The target is a bacterial DUF2200 domain-containing protein: MTKPKIYTIAFGKVYDLLIKKVEKKHRSKEEVDKIIKWMTGYSQSELNDKVEDGTDYETFINEAPNLNPDRTKITGMICGVRVEDMDASIMKEIRYLDKMVDELAKGQVLEKIFRQKL

The starting binder is a 122-residue nanobody: EVQLLESGGGEVQPGGSLRLSCAASGSDSYVLSTSWYRQAPGKQREWVSTIDDDGIINYAESVKGRFTISRDNAKNTLYLQMSSLRAEDTAVYYCAREVISLEGPAEVQTYWGQGTLVTVKP

Here is the predicted structure of the unmutated complex.
Amino acid sequence: MTKPKIYTIAFGKVYDLLIKKVEKKHRSKEEVDKIIKWMTGYSQSELNDKVEDGTDYETFINEAPNLNPDRTKITGMICGVRVEDMDASIMKEIRYLDKMVDELAKGQVLEKIFRQKL
Amino acid sequence: EVQLLESGGGEVQPGGSLRLSCAASGSDSYVLSTSWYRQAPGKQREWVSTIDDDGIINYAESVKGRFTISRDNAKNTLYLQMSSLRAEDTAVYYCAREVISLEGPAEVQTYWGQGTLVTVKP
């Protein structure tokens, strides 16, 4: 029984990569932060602490103060899999974030990323 | 995709030295570690040495004091300086790189080279 290696990587390293990905597409760190806070319920200061203190990705997800139940409306293909078809898992949570950041990098507005009616 | 290409293998007498190189090319990725492994005929592949993303270097006990790992980030190349070579060092040597891709989902991927043969003559 082997955990995916991404679970043990410091979240701050993944966070830096997510920011680089969207900045190449002229989107901002602040928009990535809004996505993460919307999904997890972390405050900005809590997010900043977890980015800097070496918290691994698995722990980052498990300690989220309030995983937004609306995140289950995030659908679509990422990494060859439909997110909505995945079993409940930390990997599914990681793929929700991957999907939202991918949509941000592709130019989508936050309201649509969050599946909010405009 | 990361591509890795080893070179520098060959035949050497006991007590001799060789320097292996591993040139990396391919897409942008965040490198978590870069390593050497080896596989002797009929044996499992075994770890030799690693440089991690903090620059921490570790060696297998069997090679400590004889092998030195290093890298040149400008040339995107990993090296293994081998000295005091023994018959039991005969193996195919592989470089490996663990990465997180910048272009896809957050996953750790491991890439391997094709290997370069080191033979220490009896």

The site is mostly helical. It combines the target's hydrophobic I6, I9, V14, L17 and L18 with several lysines, R95, D98 and the loop residue C79. The nanobody meets it with all three binding loops, chiefly CDR3. Numbering runs sequentially along each chain and follows no antibody scheme. All structures and binding effects here come from computation, not experiment.

Does Y30D/V108Q strengthen or weaken the complex with the target? It is predicted to weaken it greatly. In the starting binder, Y30 of CDR1 rests against the target's K13 and L17, while V108 of CDR3 lies against its K5, I6 and I9. The candidate cannot be placed reliably on the target. Making both positions more polar probably costs hydrophobic contact, though their effects cannot be separated here. The starting design remains the current lead.

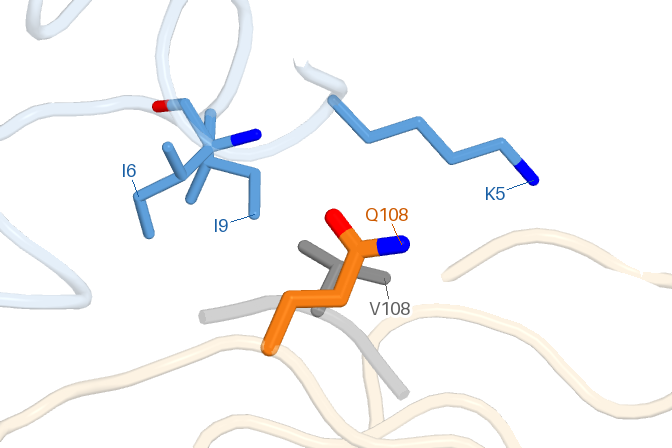
V108Q is shown with the old side chain in gray, the new one in orange and target residues K5, I6 and I9 in blue. These views use one predicted model apiece and draw its polar contacts as dashes; only those that persist from model to model count as bonds in the text.

Say we put I100L into the binder: gain, loss, or no real change in binding? No real change is predicted. In CDR3, I100 touches the target's L17, while leucine also reaches its K13 and V14, and the binder's L102 picks up target L18. The wider contact brings no evident benefit, so isoleucine stays.

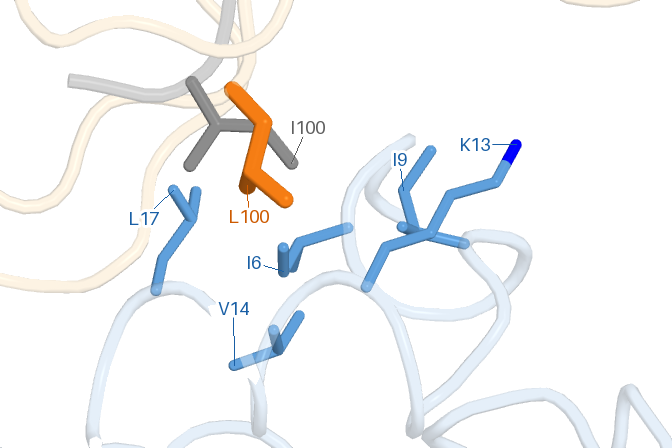
I100L is shown with target residues I6, I9, K13, V14 and L17.

What is expected of Y30D/E98D relative to the current lead? Binding is likely impaired, and the pair is dropped. It removes the ring that lies on target K13 and L17 and shortens the CDR3 acid that forms a salt bridge with target K5. Either could matter, but there is no dependable model of this complex to tell which.

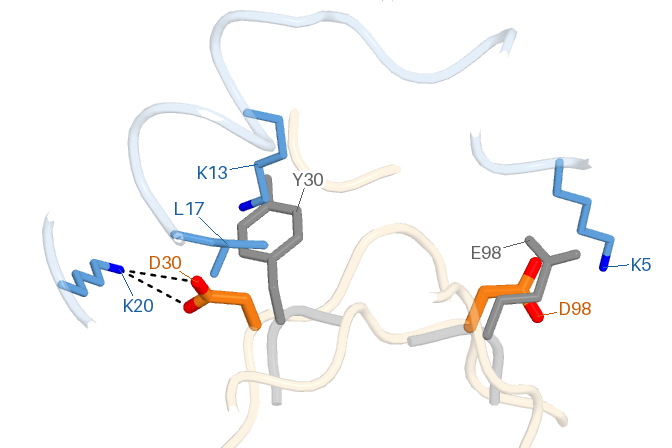
Y30D/E98D is shown with target residues K5, K13, L17 and K20.

Does G104D make the complex stronger or weaker? Stronger, by prediction. This CDR3 glycine only grazes the target's K21, whereas aspartate sits against target C79 and forms a salt bridge with R95, despite the nearby negative charge of target D98.

The rest of the loop adjusts. Binder L102 gains target K21, and binder P105 moves from target C79 to L18, while binder A106 loses target I6 and binder E107 gives up its bridge to R95. The new anchor appears to outweigh those losses, and G104D is carried forward.

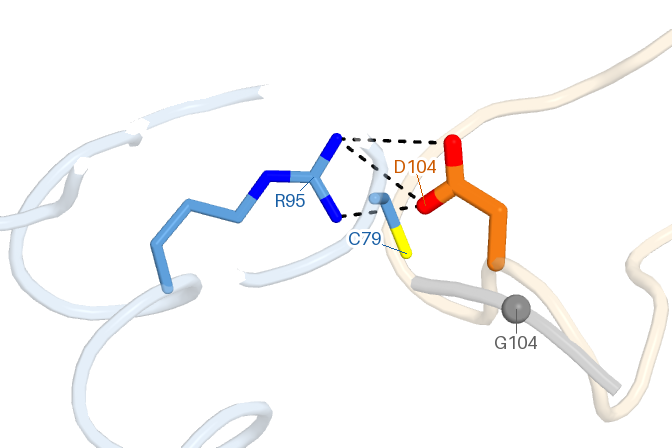
G104D is shown with target residues C79 and R95.

Suppose the binder takes Y30W: does it gain, lose or hold level? The prediction is a loss of binding. Tryptophan lies against the same target residues as tyrosine, K13 and L17, so the contacts do not explain the difference. The larger ring may simply fit less well, and Y30 is retained.

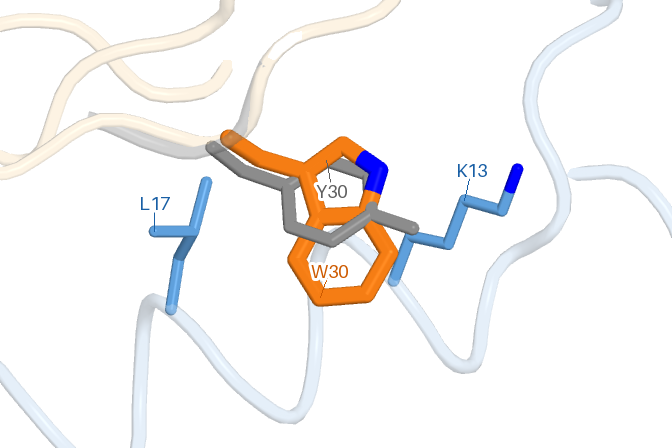
Y30W appears beside the target's K13 and L17.

How should D54E compare with the current lead? Its predicted binding is improved. In CDR2, D54 just brushes the target's K13, and the longer glutamate has no consistent partner on the target. The contacts offer no reason for the gain, but E54 becomes part of the current lead.

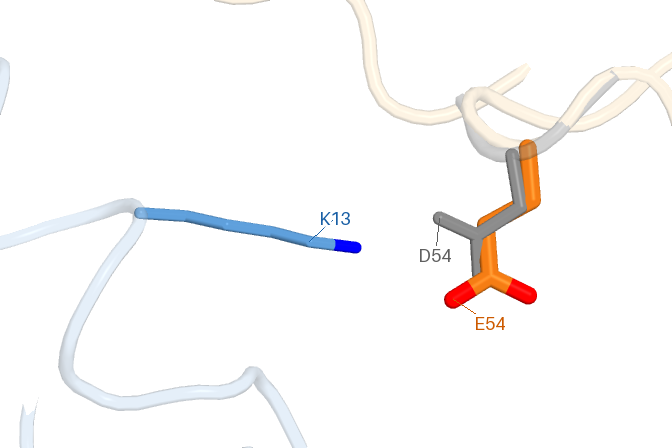
D54E appears with the target's K13.

Does I56V/S101R strengthen or weaken the complex? It strengthens the modelled complex, and both substitutions are kept. Position 56 in CDR2 makes no lasting contact as either residue, and position 101 in CDR3 only skims the target's L17 before and after. The cause is not evident at the interface, and neither substitution can take the credit alone.

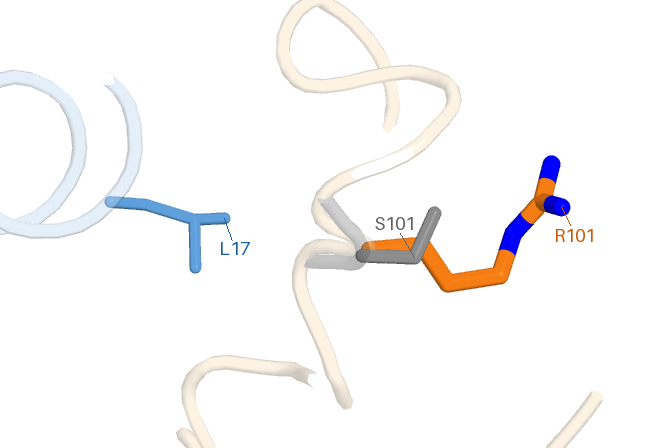
S101R is shown near the target's L17.

Say we try I100L on this updated binder: gain, loss, or no real change? A loss is expected. The binder's I100 now fits against both I6 and L17 of the target, while leucine makes only glancing contact with target I6, I9, V14 and L17. Binder A106 also loses its contact with target R95. Isoleucine stays, its branching apparently better suited to the loop as it now sits. A substitution that is neutral in one background can be costly in another.

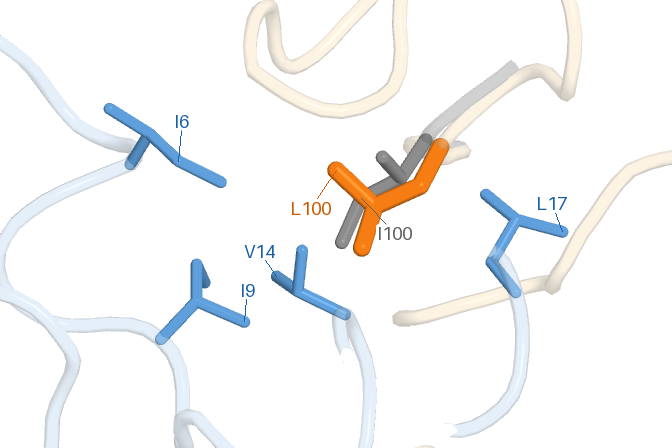
I100L is shown among target residues I6, I9, V14 and L17.

What is the outlook for V108Q alone against the current lead? Predicted binding is severely impaired. Valine nestles against the target's K5, I6 and I9, and with glutamine no trustworthy bound arrangement emerges. Two isoleucines and the hydrocarbon stem of a lysine probably make a poor setting for a longer, polar amide. V108 stays.

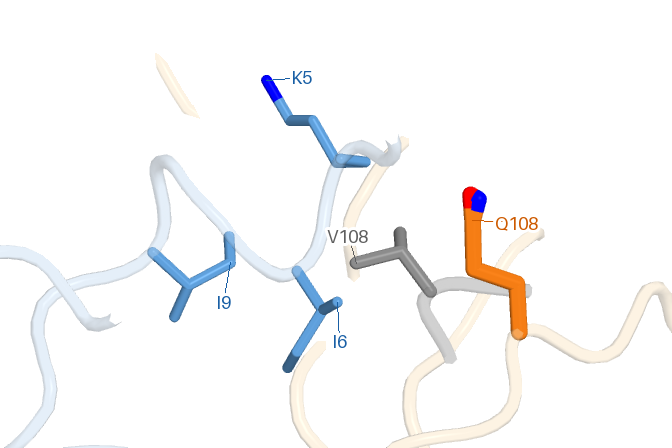
V108Q appears with the target's K5, I6 and I9.

Does A106R tighten or loosen the complex? It is predicted to loosen it greatly. This small CDR3 alanine rests on the target's R95, and the arginine candidate has no reliable placement. Crowding and repulsion between positive charges are both plausible causes, and the substitution is discarded.

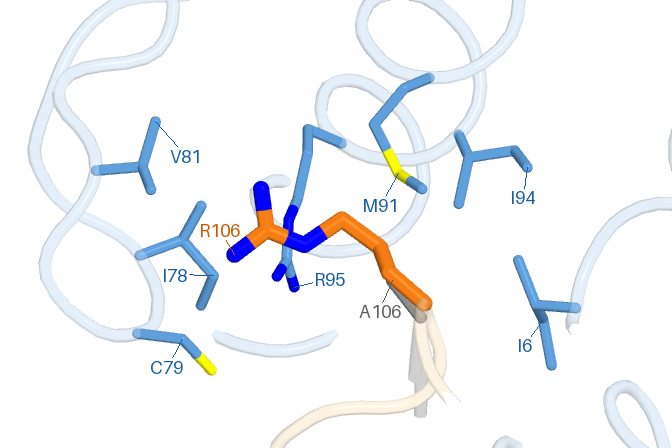
A106R is laid onto the earlier design's pose, with target residues including C79, M91, I94 and R95.

If we introduce E103D, is there a gain, a loss, or no real change? Computed binding shows no real change. Either acid at this CDR3 position only brushes the target's C79, so shortening it probably matters little. Binder D28 loses its packing against target K20 without evident cost. The current lead keeps E103.

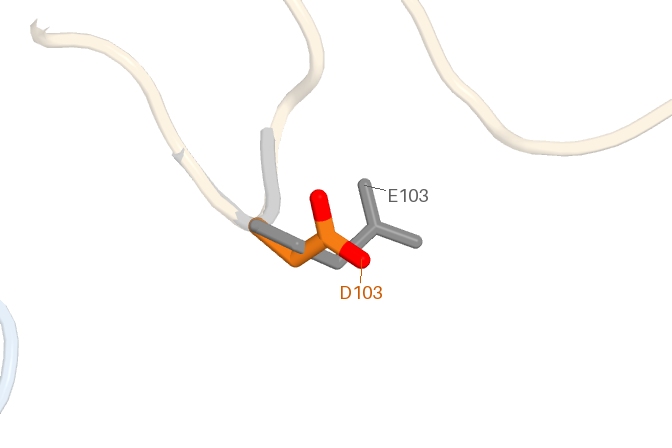
E103D is shown with no target residue close enough to be drawn.

How is D104G expected to fare against the current lead? Binding is likely much impaired. Returning to glycine trades the contact with target C79 and the bridge to R95 for a faint touch on K21. Binder P105 shifts from target L18 to C79 and R95, and binder A106 regains target I6. Over in CDR1, D28 loses both its packing and its salt bridge with target K20. This suggests that the side chain at 104 helps seat more than its own loop, and D104 stays.

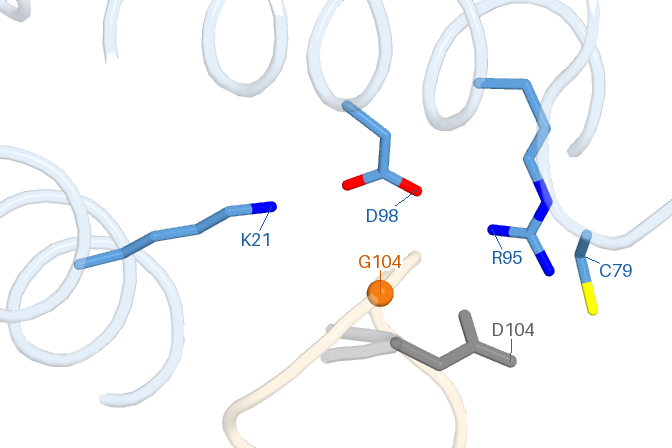
D104G is shown with target residues K21, C79, R95 and D98.

Does E103S strengthen or weaken the complex? By prediction, it does neither. Serine, like glutamate, has only marginal contact with the target's C79. A negative charge here appears dispensable, and the current lead is unchanged.

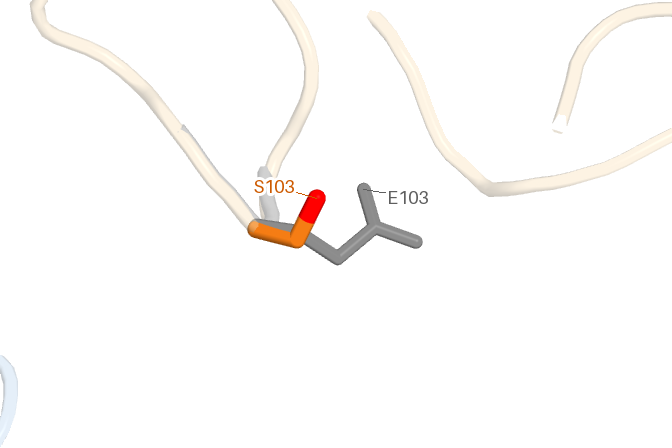
E103S appears without target residues, as none lies near enough to draw.

Say we build in D104N: does binding rise, fall or stay level? It is predicted to stay about level. Asparagine keeps the contact with the target's C79 and replaces the salt bridge to R95 with a hydrogen bond. It also removes the like-charge pairing with target D98, which may offset the lost attraction. A short polar side chain seems sufficient, with or without charge, though D104 remains in the current lead.

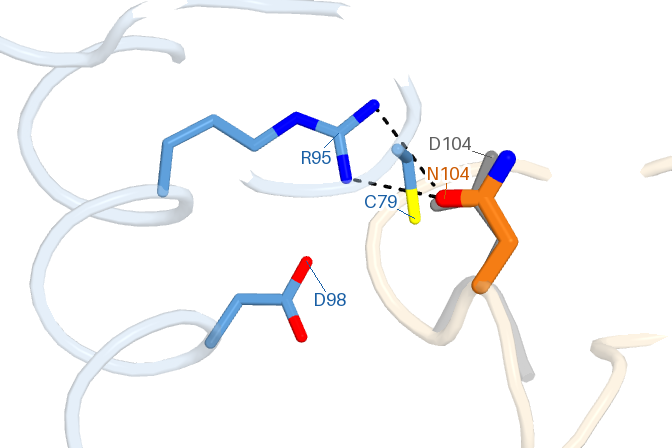
D104N is shown with the target's C79, R95 and D98.

What should we expect from S29F/E103M relative to the current lead? Binding is likely far weaker, and neither substitution is kept. Position 29 in CDR1 still only grazes the target's L17, and methionine at 103 just reaches target K21 and C79, so the added hydrophobic bulk finds little to cover. Binder D28 stops packing against target K20, but that also happens with the neutral E103D. The contacts leave the size of this drop unexplained.

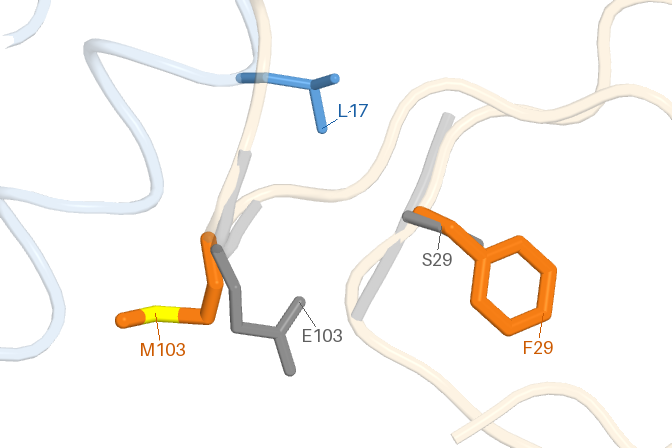
S29F/E103M is shown with the target's L17.

Is the complex stronger or weaker with R101F/L102D? Much weaker, according to the prediction. Binder position 101 stays at the fringe of target L17. Binder L102 lies along the target's L17, K20 and K21; aspartate keeps L17 and K21, adding a backbone hydrogen bond to K21 and a salt bridge to K24.

Meanwhile, binder D28 loses its packing against target K20 and its bridges to K20 and K24. The new acid may compete with D28 for the lysines while offering less hydrophobic surface, although a contribution from R101F cannot be excluded. The pair is set aside.

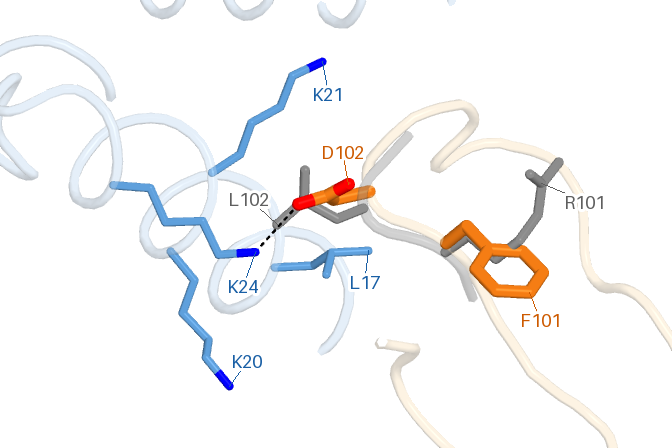
R101F/L102D is shown with target residues L17, K20, K21 and K24.

Suppose we make D53W/V108D: gain, loss, or no real change? A large loss of binding is predicted. Tryptophan removes the CDR2 acid that pairs with target K13, and aspartate puts a charge where valine meets target K5, I6 and I9. Both are plausible liabilities, but the candidate yields no credible bound structure and their shares are unknown. The current lead stands.

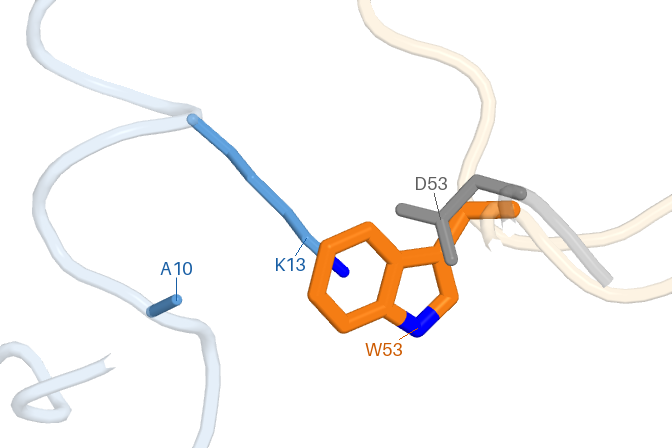
D53W is laid onto the earlier design's pose beside target residues A10 and K13.

Where is P105L/A106V expected to stand relative to the current lead? Its binding is likely impaired. In CDR3, P105 touches the target's L18 and D98, whereas leucine meets its L17, L18 and K21. Valine at 106 keeps target R95 and adds I94 and D98. Elsewhere, however, packing is lost between binder D28 and target K20, binder I100 and target I6, and binder L102 and target K21. Extra bulk or the loss of proline's rigidity may unsettle the fit, and the pair is not adopted.

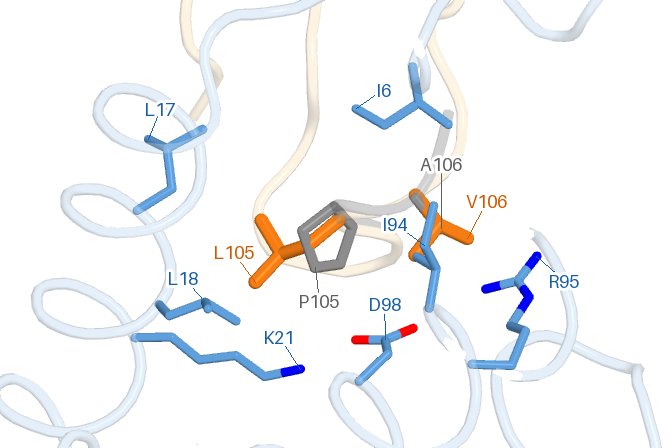
P105L/A106V is shown with target residues I6, L17, L18, K21, I94, R95 and D98.

Which design comes out best overall? It is the one carrying D54E/I56V/S101R/G104D. It is predicted to bind far better than the start, with moderate confidence in its modelled interface.

Its sequence is: EVQLLESGGGEVQPGGSLRLSCAASGSDSYVLSTSWYRQAPGKQREWVSTIDDEGVINYAESVKGRFTISRDNAKNTLYLQMSSLRAEDTAVYYCAREVIRLEDPAEVQTYWGQGTLVTVKP

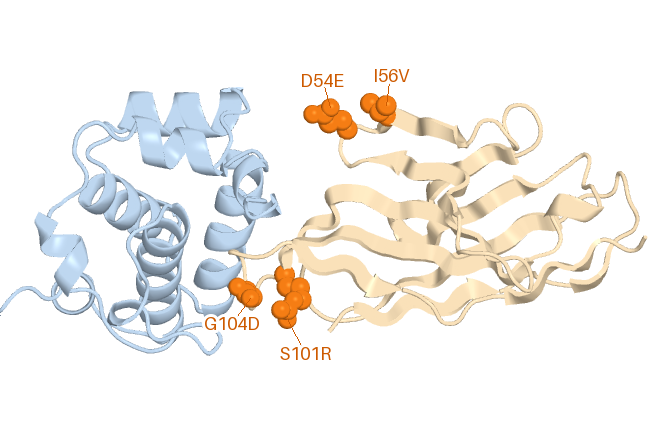
The whole final complex is shown with the target in pale blue, the binder in pale orange and the side chains of D54E/I56V/S101R/G104D as orange spheres.

What does this target want from a binder? The predictions favor a closely fitted hydrophobic center, with binder V108 against target K5, I6 and I9, binder I100 against target I6 and L17, and binder L102 along target L17, K20 and K21. The binder's Y30 and L32 extend this surface onto target K13 and I9, while its compact P105 and A106 cover target L18, D98 and R95.

Around that center, they favor acids facing the target's positive charges: binder D28 with K20 and K24, binder D53 with K13, and binder E98 with K5. Binder position 104 does best with a short polar side chain, aspartate or asparagine, that reaches target C79 and R95. Position 103 accepts glutamate, aspartate or serine. The binder's E54 and the V56/R101 pair are favored for reasons the contacts do not reveal.

The predictions argue against glutamine at binder position 108, arginine at 106, glycine at 104, tryptophan at 30 and, in the improved background, leucine at 100. Acids at 30, 102 or 108 and added bulk at 105 and 106 also look unpromising, though that evidence comes from paired substitutions. Any new contact is best weighed against the established ones it displaces.